# Nanobody variants against an archaeal nascent polypeptide-associated complex protein

The target is the nascent polypeptide-associated complex protein of Aeropyrum pernix. Its binding site is rich in methionine and other nonpolar residues, and spans the N-terminal segment, a helix, and several strands with their loops.

Target sequence: MLPVNPRDLEKMMRRLGIKVEQLSADEARIVLGSGETMVFRSPTVIVMRAKGQPPMVYLVGDYTVEKPREETAAEITEEDVALVAEQAGVSMEEARKALEESGGDIAEAILRLKGEE

Starting nanobody: QVQLVESGGGLVQPGGSLRLSCAASGFTSPLAVDTWVRQAPGKGPEWIATIIPEGHAAYDDSTKGRFTISRDNAKNTLYLQMTSLKPEDTALYYCAKLELTVEDGRLTFEAYRGPGTQVTVSS

A model of the two together, with the target as the first chain:
């Protein structure tokens, strides 16, 4: 296996209309169809362009996933947890977990807890 | 370590067809630009066709419409389907791989080629 001179590859890419560049980025965000967001901190951003095609962007780096803000439901309050616990006949801990799993929807949380048998 | 091995060359009559293969091993980056290059005796290298990771292909005008590059990612193998071959297509054909890697937040390039497979188009 023989290495190829990088200058020769650069000439090949240019001749065939392929450009690759790296961009500096402090952050990148991808909002997914689920509503979740992938957040990249200081990623390496690579843009590859080919003649007659849309550019392609590659993100290289670690990311975290953020839940949709406010779309998971209203703020869960201690009053909400107490209401679910009372209505479903469960502990405050069980009610909180059900509310969290239901995105803060009290009616849904109650139905889940009552439907567990 | 890294390895590229071409196959499928040979002697073929004008108007004939051949399919070249390039088996790759030892490469770890998913970001690669793969290309077919040919070199006839006494001439410089001629870049024929290239394919990028999303499967977009580009061709040199001399072979456009007659040659098709493709890639089987499961087999890590690059192909060149050649049709309507002409005597001027006679050359050593080799694959080359540009591997893009990111180290410490910097894009680097590494390039490799195989030893090649001979294609001879003659009556």
């Amino acid at each position: 296996m023989l290495p190829v001179n990088p200058r020769d590859l650069e000439k090949m890419m240019r001749r065939l209309g392929i450009k690759v560049e790296q961009l500096s980025a402090d952050e990148a965000r991808i909002v997914l169809g689920s509503g979740e967001t992938m957040v990249f901190r200081s990623p390496t951003v690579i843009v590859m362009r080919a003649k007659g095609q849309p550019p392609m962007v590659y993100l290289v780096g670690d990311y975290t996933v953020e839940k949709p803000r406010e779309e998971t439901a209203a703020e869960i309050t201690e009053e909400d947890v107490a209401l679910v616990a009372e209505q479903a006949g469960v502990s405050m801990e069980e009610a909180r977990k059900a509310l969290e799993e239901s995105g803060g929807d009290i009616a849904e949380a109650i139905l889940r807890l009552k439907g567990e048998e | 370590q890294v390895q590229l091995v071409e196959s499928g060359g040979g002697l073929v009559q004008p108007g004939g067809s051949l399919r070249l293969s390039c088996a790759a091993s030892g490469f770890t980056s998913p970001l690669a630009v793969d290309t077919w290059v040919r070199q006839a005796p006494g001439k410089g290298p001629e870049w024929i066709a290239t394919i990028i990771p999303e499967g977009h292909a580009a061709y040199d005008d001399s072979t456009k419409g007659r040659f098709t590059i493709s890639r089987d990612n499961a087999k890590n193998t690059l192909y060149l389907q050649m049709t309507s071959l002409k005597p001027e297509d006679t050359a050593l054909y080799y694959c080359a791989k540009l591997e893009l890697t990111v180290e410490d937040g910097r894009l680097t390039f590494e390039a490799y080629r195989g030893p090649g497979t001979q294609v001879t188009v003659s009556s």

All structures and binding outcomes here are computational estimates, and none has been measured. Each mutant is compared with the baseline, the best design so far. Numbering is sequential along each chain, and residues belong to the nanobody unless marked as the target's.

## Leucine in place of Ile52, histidine in place of Arg106

Applied to the baseline, this pair is predicted to be binding-neutral. In CDR2, Ile52 rests against target Met48 and Met56, whereas leucine meets target Ile18, so one nonpolar contact may compensate for the others. Position 106, in CDR3, only grazes target Gln22 with either side chain. The starting design remains the baseline.

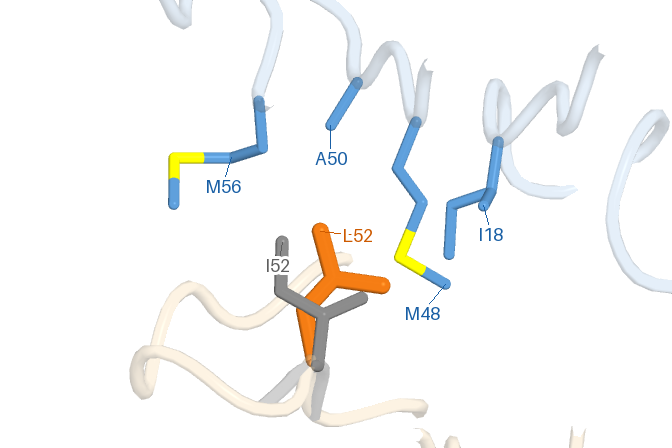
Leucine in place of Ile52 near target Ile18, Met48 and Met56, with the old side chain gray, the new one orange and target residues blue. These views use one predicted model apiece and draw its polar contacts as dashes; the text goes by what most predictions agree on, which may be fewer bonds.

## Tyrosine in place of Thr35, leucine in place of Gly105, methionine in place of Tyr112

For these mutations, the model expects binding to fall. In the baseline, Thr35 of CDR1 brushes target Leu16. In CDR3, Tyr112 lies against target Met1, and the Gly105 backbone hydrogen-bonds to target Gln22 and Thr44. The mutant cannot be placed reliably, so its contacts are unknown. Leucine might distort a backbone shape that glycine permits, but any of the three could be responsible. None is kept.

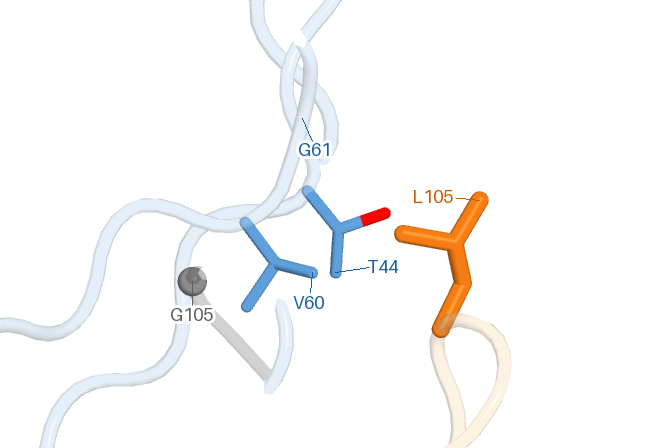
Leucine in place of Gly105 near target Thr44 and Val60, with the old binder superimposed on the new pose.

## Threonine in place of His56, tyrosine in place of Phe109

This mutant is predicted to bind about as well as the baseline. In CDR2, threonine retains histidine's contact with target Gln53 but loses target Met56. In CDR3, the ring at 109 exchanges target Val20 for target Glu10. The contacts move without evident advantage, and the baseline stands.

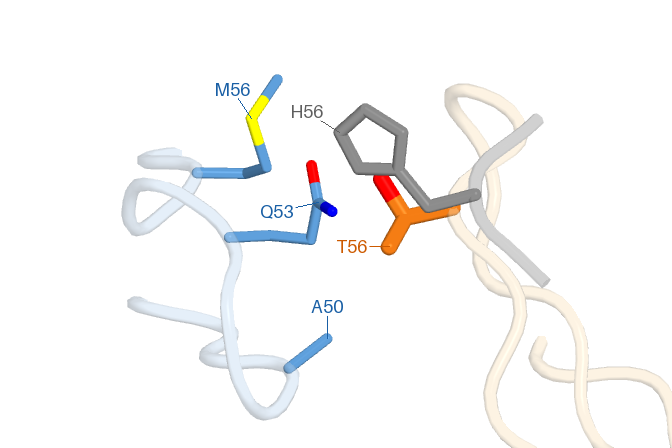
Threonine in place of His56 near target Ala50, Gln53 and Met56.

## Serine in place of Ala32, asparagine in place of Glu54, phenylalanine in place of Leu100

Together, these mutations favor predicted binding. Position 32 in CDR1 has no stable target contact before or after, and position 54 in CDR2 stays against target Met56 while losing its charge. In CDR3, phenylalanine keeps leucine's contact with target Val20 and also reaches target Met48, although Ala111 loses a backbone hydrogen bond to target Val4. The larger ring plausibly fills nonpolar space, but its contribution is not isolated. All three enter the baseline.

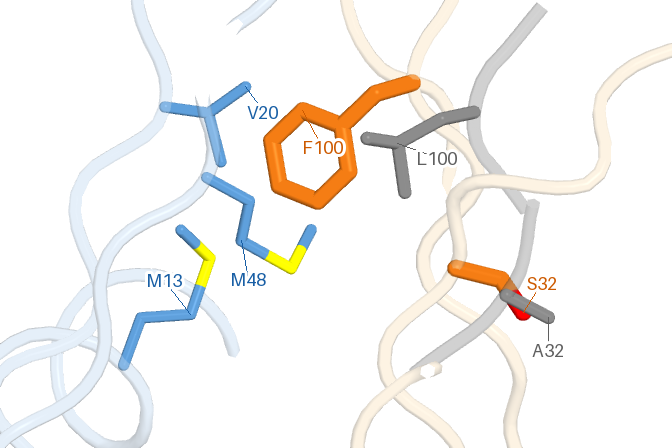
Phenylalanine in place of Leu100 and serine in place of Ala32, with target Met13, Val20 and Met48.

## Serine in place of both Pro30 and His56

For the two serines, the model expects binding to hold. Neither residue at CDR1 position 30 engages the target steadily. Ser56 touches and hydrogen-bonds to target Gln53, as histidine does in the current baseline, suggesting that a small polar group suffices. Neither mutation is adopted.

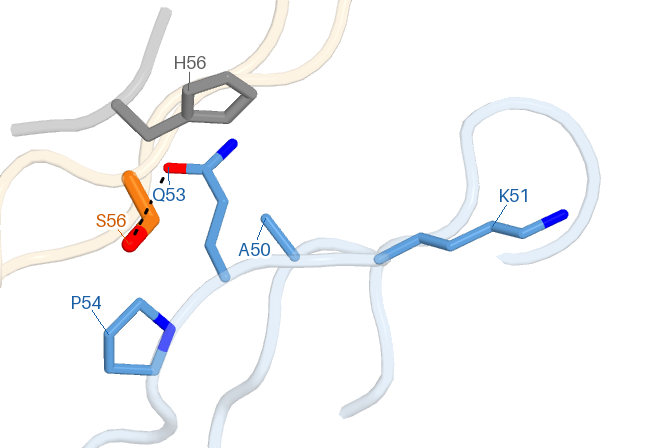
Serine in place of His56 beside target Ala50, Lys51, Gln53 and Pro54.

## Serine in place of Thr50

The Ser50 mutant is expected to bind about equally well. In CDR2, threonine touches Met12 and Leu16 of the target helix, while serine, a methyl group smaller, keeps only the former. The pose also shifts, with gains and losses elsewhere that may cancel. Threonine stays.

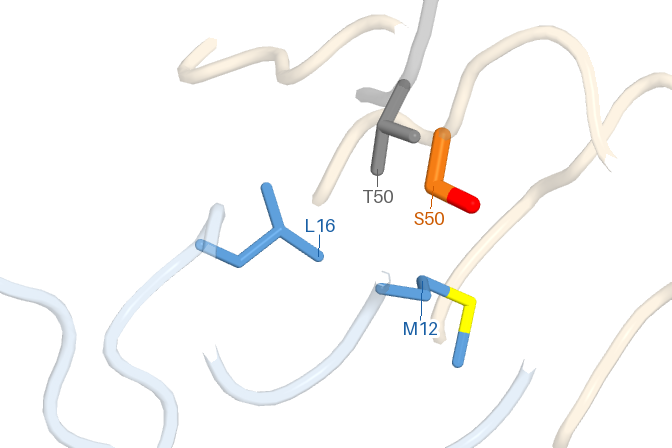
Serine in place of Thr50 near target Met12 and Leu16.

## Isoleucine in place of Pro30, phenylalanine in place of Ala111

Applied to the baseline, this combination is computed to be binding-neutral. Position 30 still lacks a steady partner. In CDR3, Ala111 touches only target Val4, and phenylalanine adds target Asn5, Pro6 and Leu9. However, framework Arg113 loses target Leu2 and Val4, so the wider coverage may come at a neighbor's expense. The baseline is unchanged.

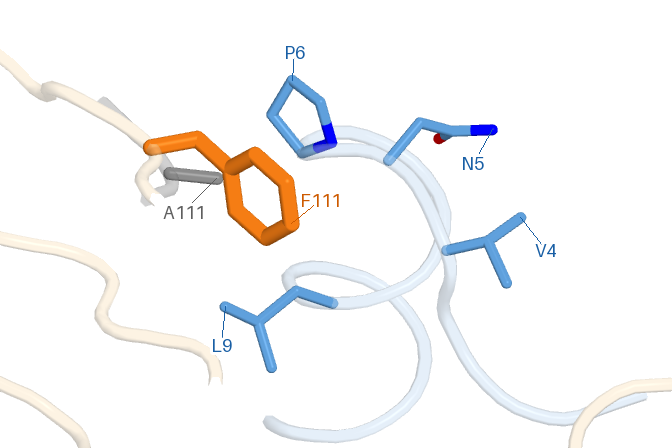
Phenylalanine in place of Ala111 with target Val4, Asn5, Pro6 and Leu9.

## Threonine in place of His56

For this mutation alone, the model expects binding to hold. Threonine sits against target Ala50 and Gln53 but lacks histidine's hydrogen bond to the latter. That bond apparently adds little, as is common where water competes for polar groups. The baseline keeps histidine.

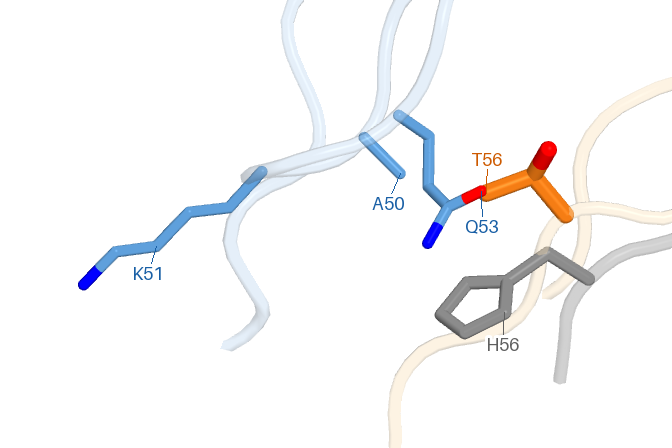
Threonine in place of His56 near target Ala50, Lys51 and Gln53.

## Threonine in place of Arg106, tyrosine in place of Leu107

This CDR3 mutant is predicted to bind worse. Threonine gives up arginine's glancing contact with target Gln22. Leu107 lies along target Val20, Glu21, Gln22 and Ile46, with a backbone hydrogen bond to that glutamine. Tyrosine instead meets target Thr44, Ile46 and Val60, and the bond disappears. Nearby, Phe100 loses target Val20 and Val102 loses target Thr44. The bulky ring may unseat the loop, although the two mutations are not tested separately. Both are discarded.

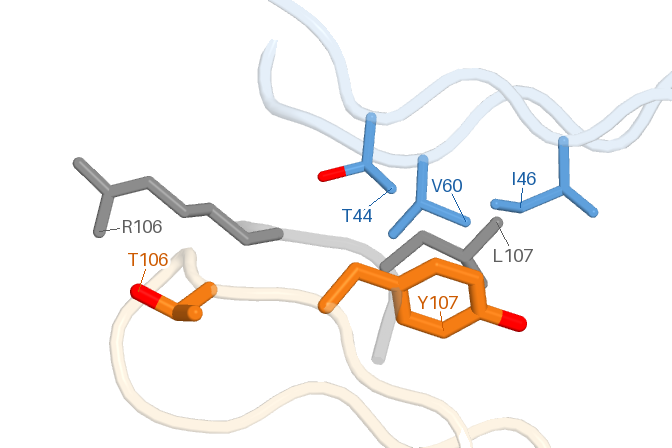
Tyrosine in place of Leu107 and threonine in place of Arg106, with target Thr44, Ile46 and Val60 and the old binder superimposed on the new pose.

## Threonine in place of His56, phenylalanine in place of Ala58

Applied to the baseline, this CDR2 pair favors predicted binding. Thr56 here preserves the hydrogen bond to target Gln53. Alanine at 58 scarcely reaches target Leu16, whereas phenylalanine lies against both target Leu16 and Ile18. Because threonine alone is neutral on the same baseline, the gain points to phenylalanine, probably through burial of these aliphatic side chains. Both mutations are carried forward.

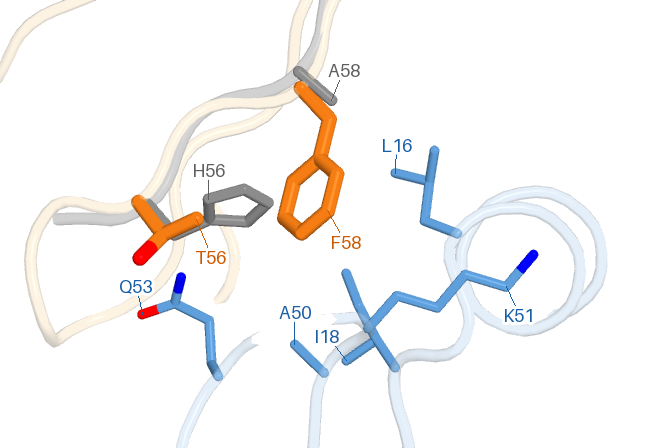
Threonine in place of His56 and phenylalanine in place of Ala58, with target Leu16, Ile18 and Gln53.

## Serine in place of Phe109

For this mutation, the model expects binding to rise. Phenylalanine now presses against target Pro6 and Glu10, while serine makes no lasting target contact. Elsewhere, Ala96 gains target Leu9 and Arg113 loses target Leu2. These contacts do not clearly explain the gain; removing the ring may relieve crowding or let water reach the charged glutamate. Serine joins the baseline.

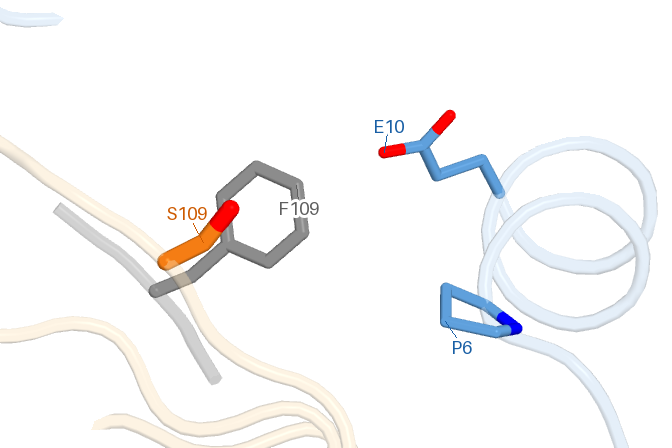
Serine in place of Phe109 near target Pro6 and Glu10.

## Isoleucine in place of Val33

The Ile33 mutant is predicted to bind about equally well. Both side chains at this CDR1 position touch target Met13, and the longer isoleucine also reaches target Met48. Meanwhile Phe100 loses target Met13, among other rearrangements, so the extra carbon may simply redistribute the packing. Valine is retained.

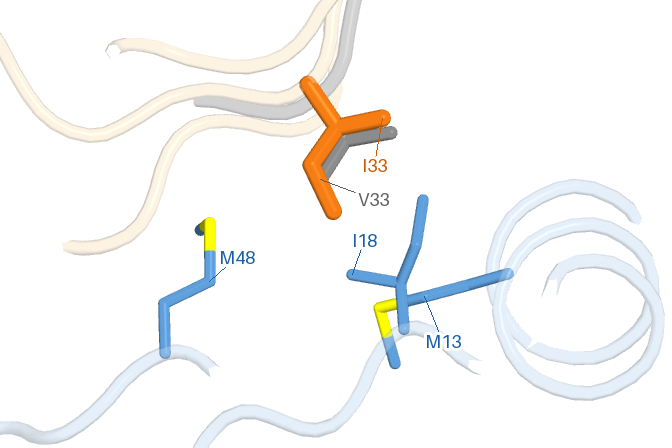
Isoleucine in place of Val33 with target Met13, Ile18 and Met48.

## Isoleucine in place of Leu31

Applied to the baseline, this CDR1 mutation is computed to favor binding. Both isomers rest on target Ile46 and Tyr58, so the contacts leave the difference unexplained. Branching closer to the backbone may fit these strands more snugly or steady the loop. Isoleucine is adopted.

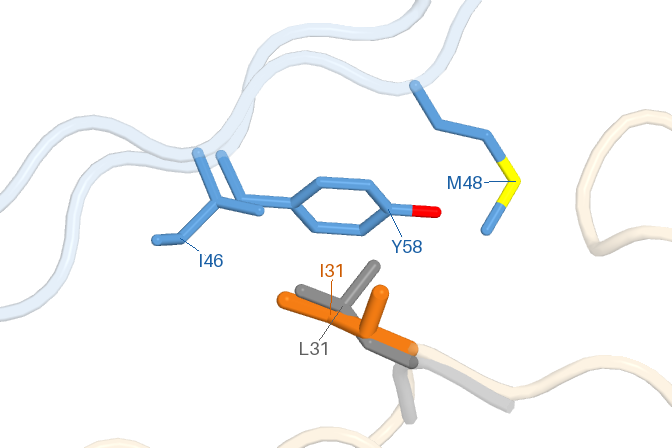
Isoleucine in place of Leu31 near target Ile46, Met48 and Tyr58.

## Isoleucine in place of Asn54

For this mutation, the model expects binding to fall. Either side chain touches target Met56, but with isoleucine present, neighboring Ile52 loses that methionine. Val102 also loses target Ile46, and new framework contacts with target Leu2 apparently do not compensate. The branched side chain may disturb CDR2, despite having a nonpolar partner. Asparagine stays.

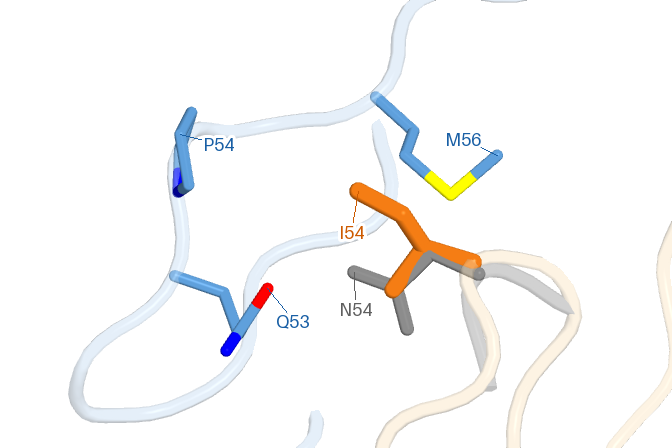
Isoleucine in place of Asn54 near target Gln53, Pro54 and Met56.

## Methionine in place of Leu107, serine in place of Ala111

This CDR3 mutant is predicted to bind better. In the current baseline, leucine touches target Gln22 and Ile46. Methionine keeps both, along with the backbone hydrogen bond to the glutamine, and adds target Val20 and Glu21. Position 111 moves from target Pro6 to target Arg7 and Leu9, where serine hydrogen-bonds to the leucine's backbone. Either the flexible chain along the strand or the new polar bond could account for the gain. Both mutations are kept.

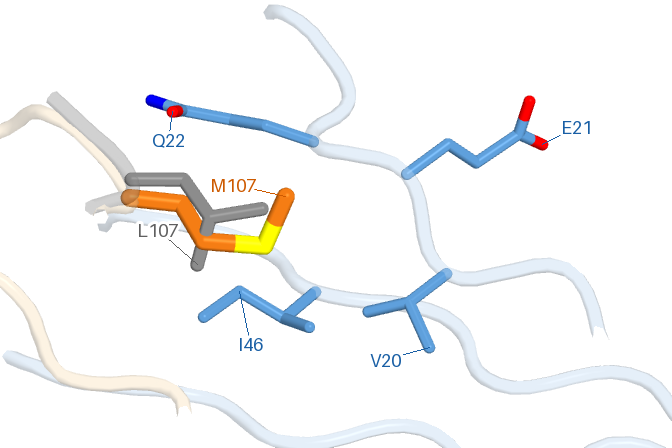
Methionine in place of Leu107 with target Val20, Glu21, Gln22 and Ile46.

## The resulting design

The best design overall carries Ile31, Ser32, Asn54, Thr56, Phe58, Phe100, Met107, Ser109 and Ser111. It is predicted to bind far better than the starting nanobody, and its interface is modelled with confidence.

Final nanobody: QVQLVESGGGLVQPGGSLRLSCAASGFTSPISVDTWVRQAPGKGPEWIATIIPNGTAFYDDSTKGRFTISRDNAKNTLYLQMTSLKPEDTALYYCAKLEFTVEDGRMTSESYRGPGTQVTVSS

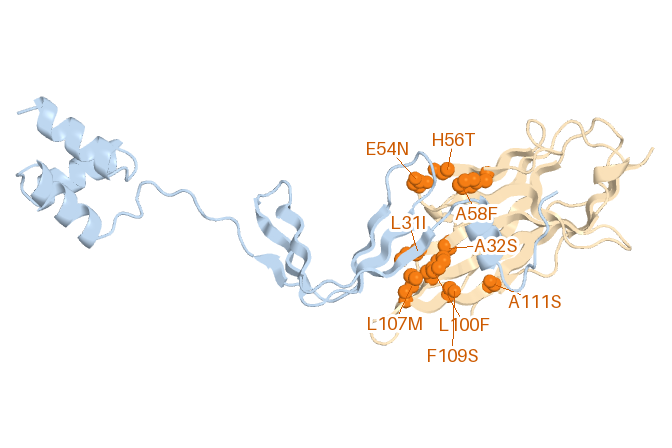
The whole final complex, with the target pale blue, the nanobody pale orange and side chains that differ from the start as orange spheres.

## What this target wants from a binder

The predictions favor broad nonpolar coverage of the target's helix and strands. Ile31 sits on target Ile46 and Tyr58, Ile52 and Pro53 cover target Met48 and Met56, and Leu98 lies along the helix. Aromatic rings suit position 58, over target Leu16 and Ile18, and apparently position 100, over target Met13 and Val20. Framework Trp47 engages both the helix and the N-terminal segment.

Along target Val20 to Gln22, the favored CDR3 has glycine at 105 and flexible methionine at 107, both making backbone hydrogen bonds. Small polar side chains suit the remaining sites: asparagine at 54, threonine or serine at the tolerant position 56, and serine at 109 and 111, which in the final model hydrogen-bond to target Glu10 and Leu9 respectively.

The predictions argue against isoleucine at 54 and phenylalanine at 109. Tyrosine at 107 and leucine at 105 are also suspect, though each is seen only alongside other mutations. Added bulk appears to help where it covers nonpolar target surface without displacing its neighbors.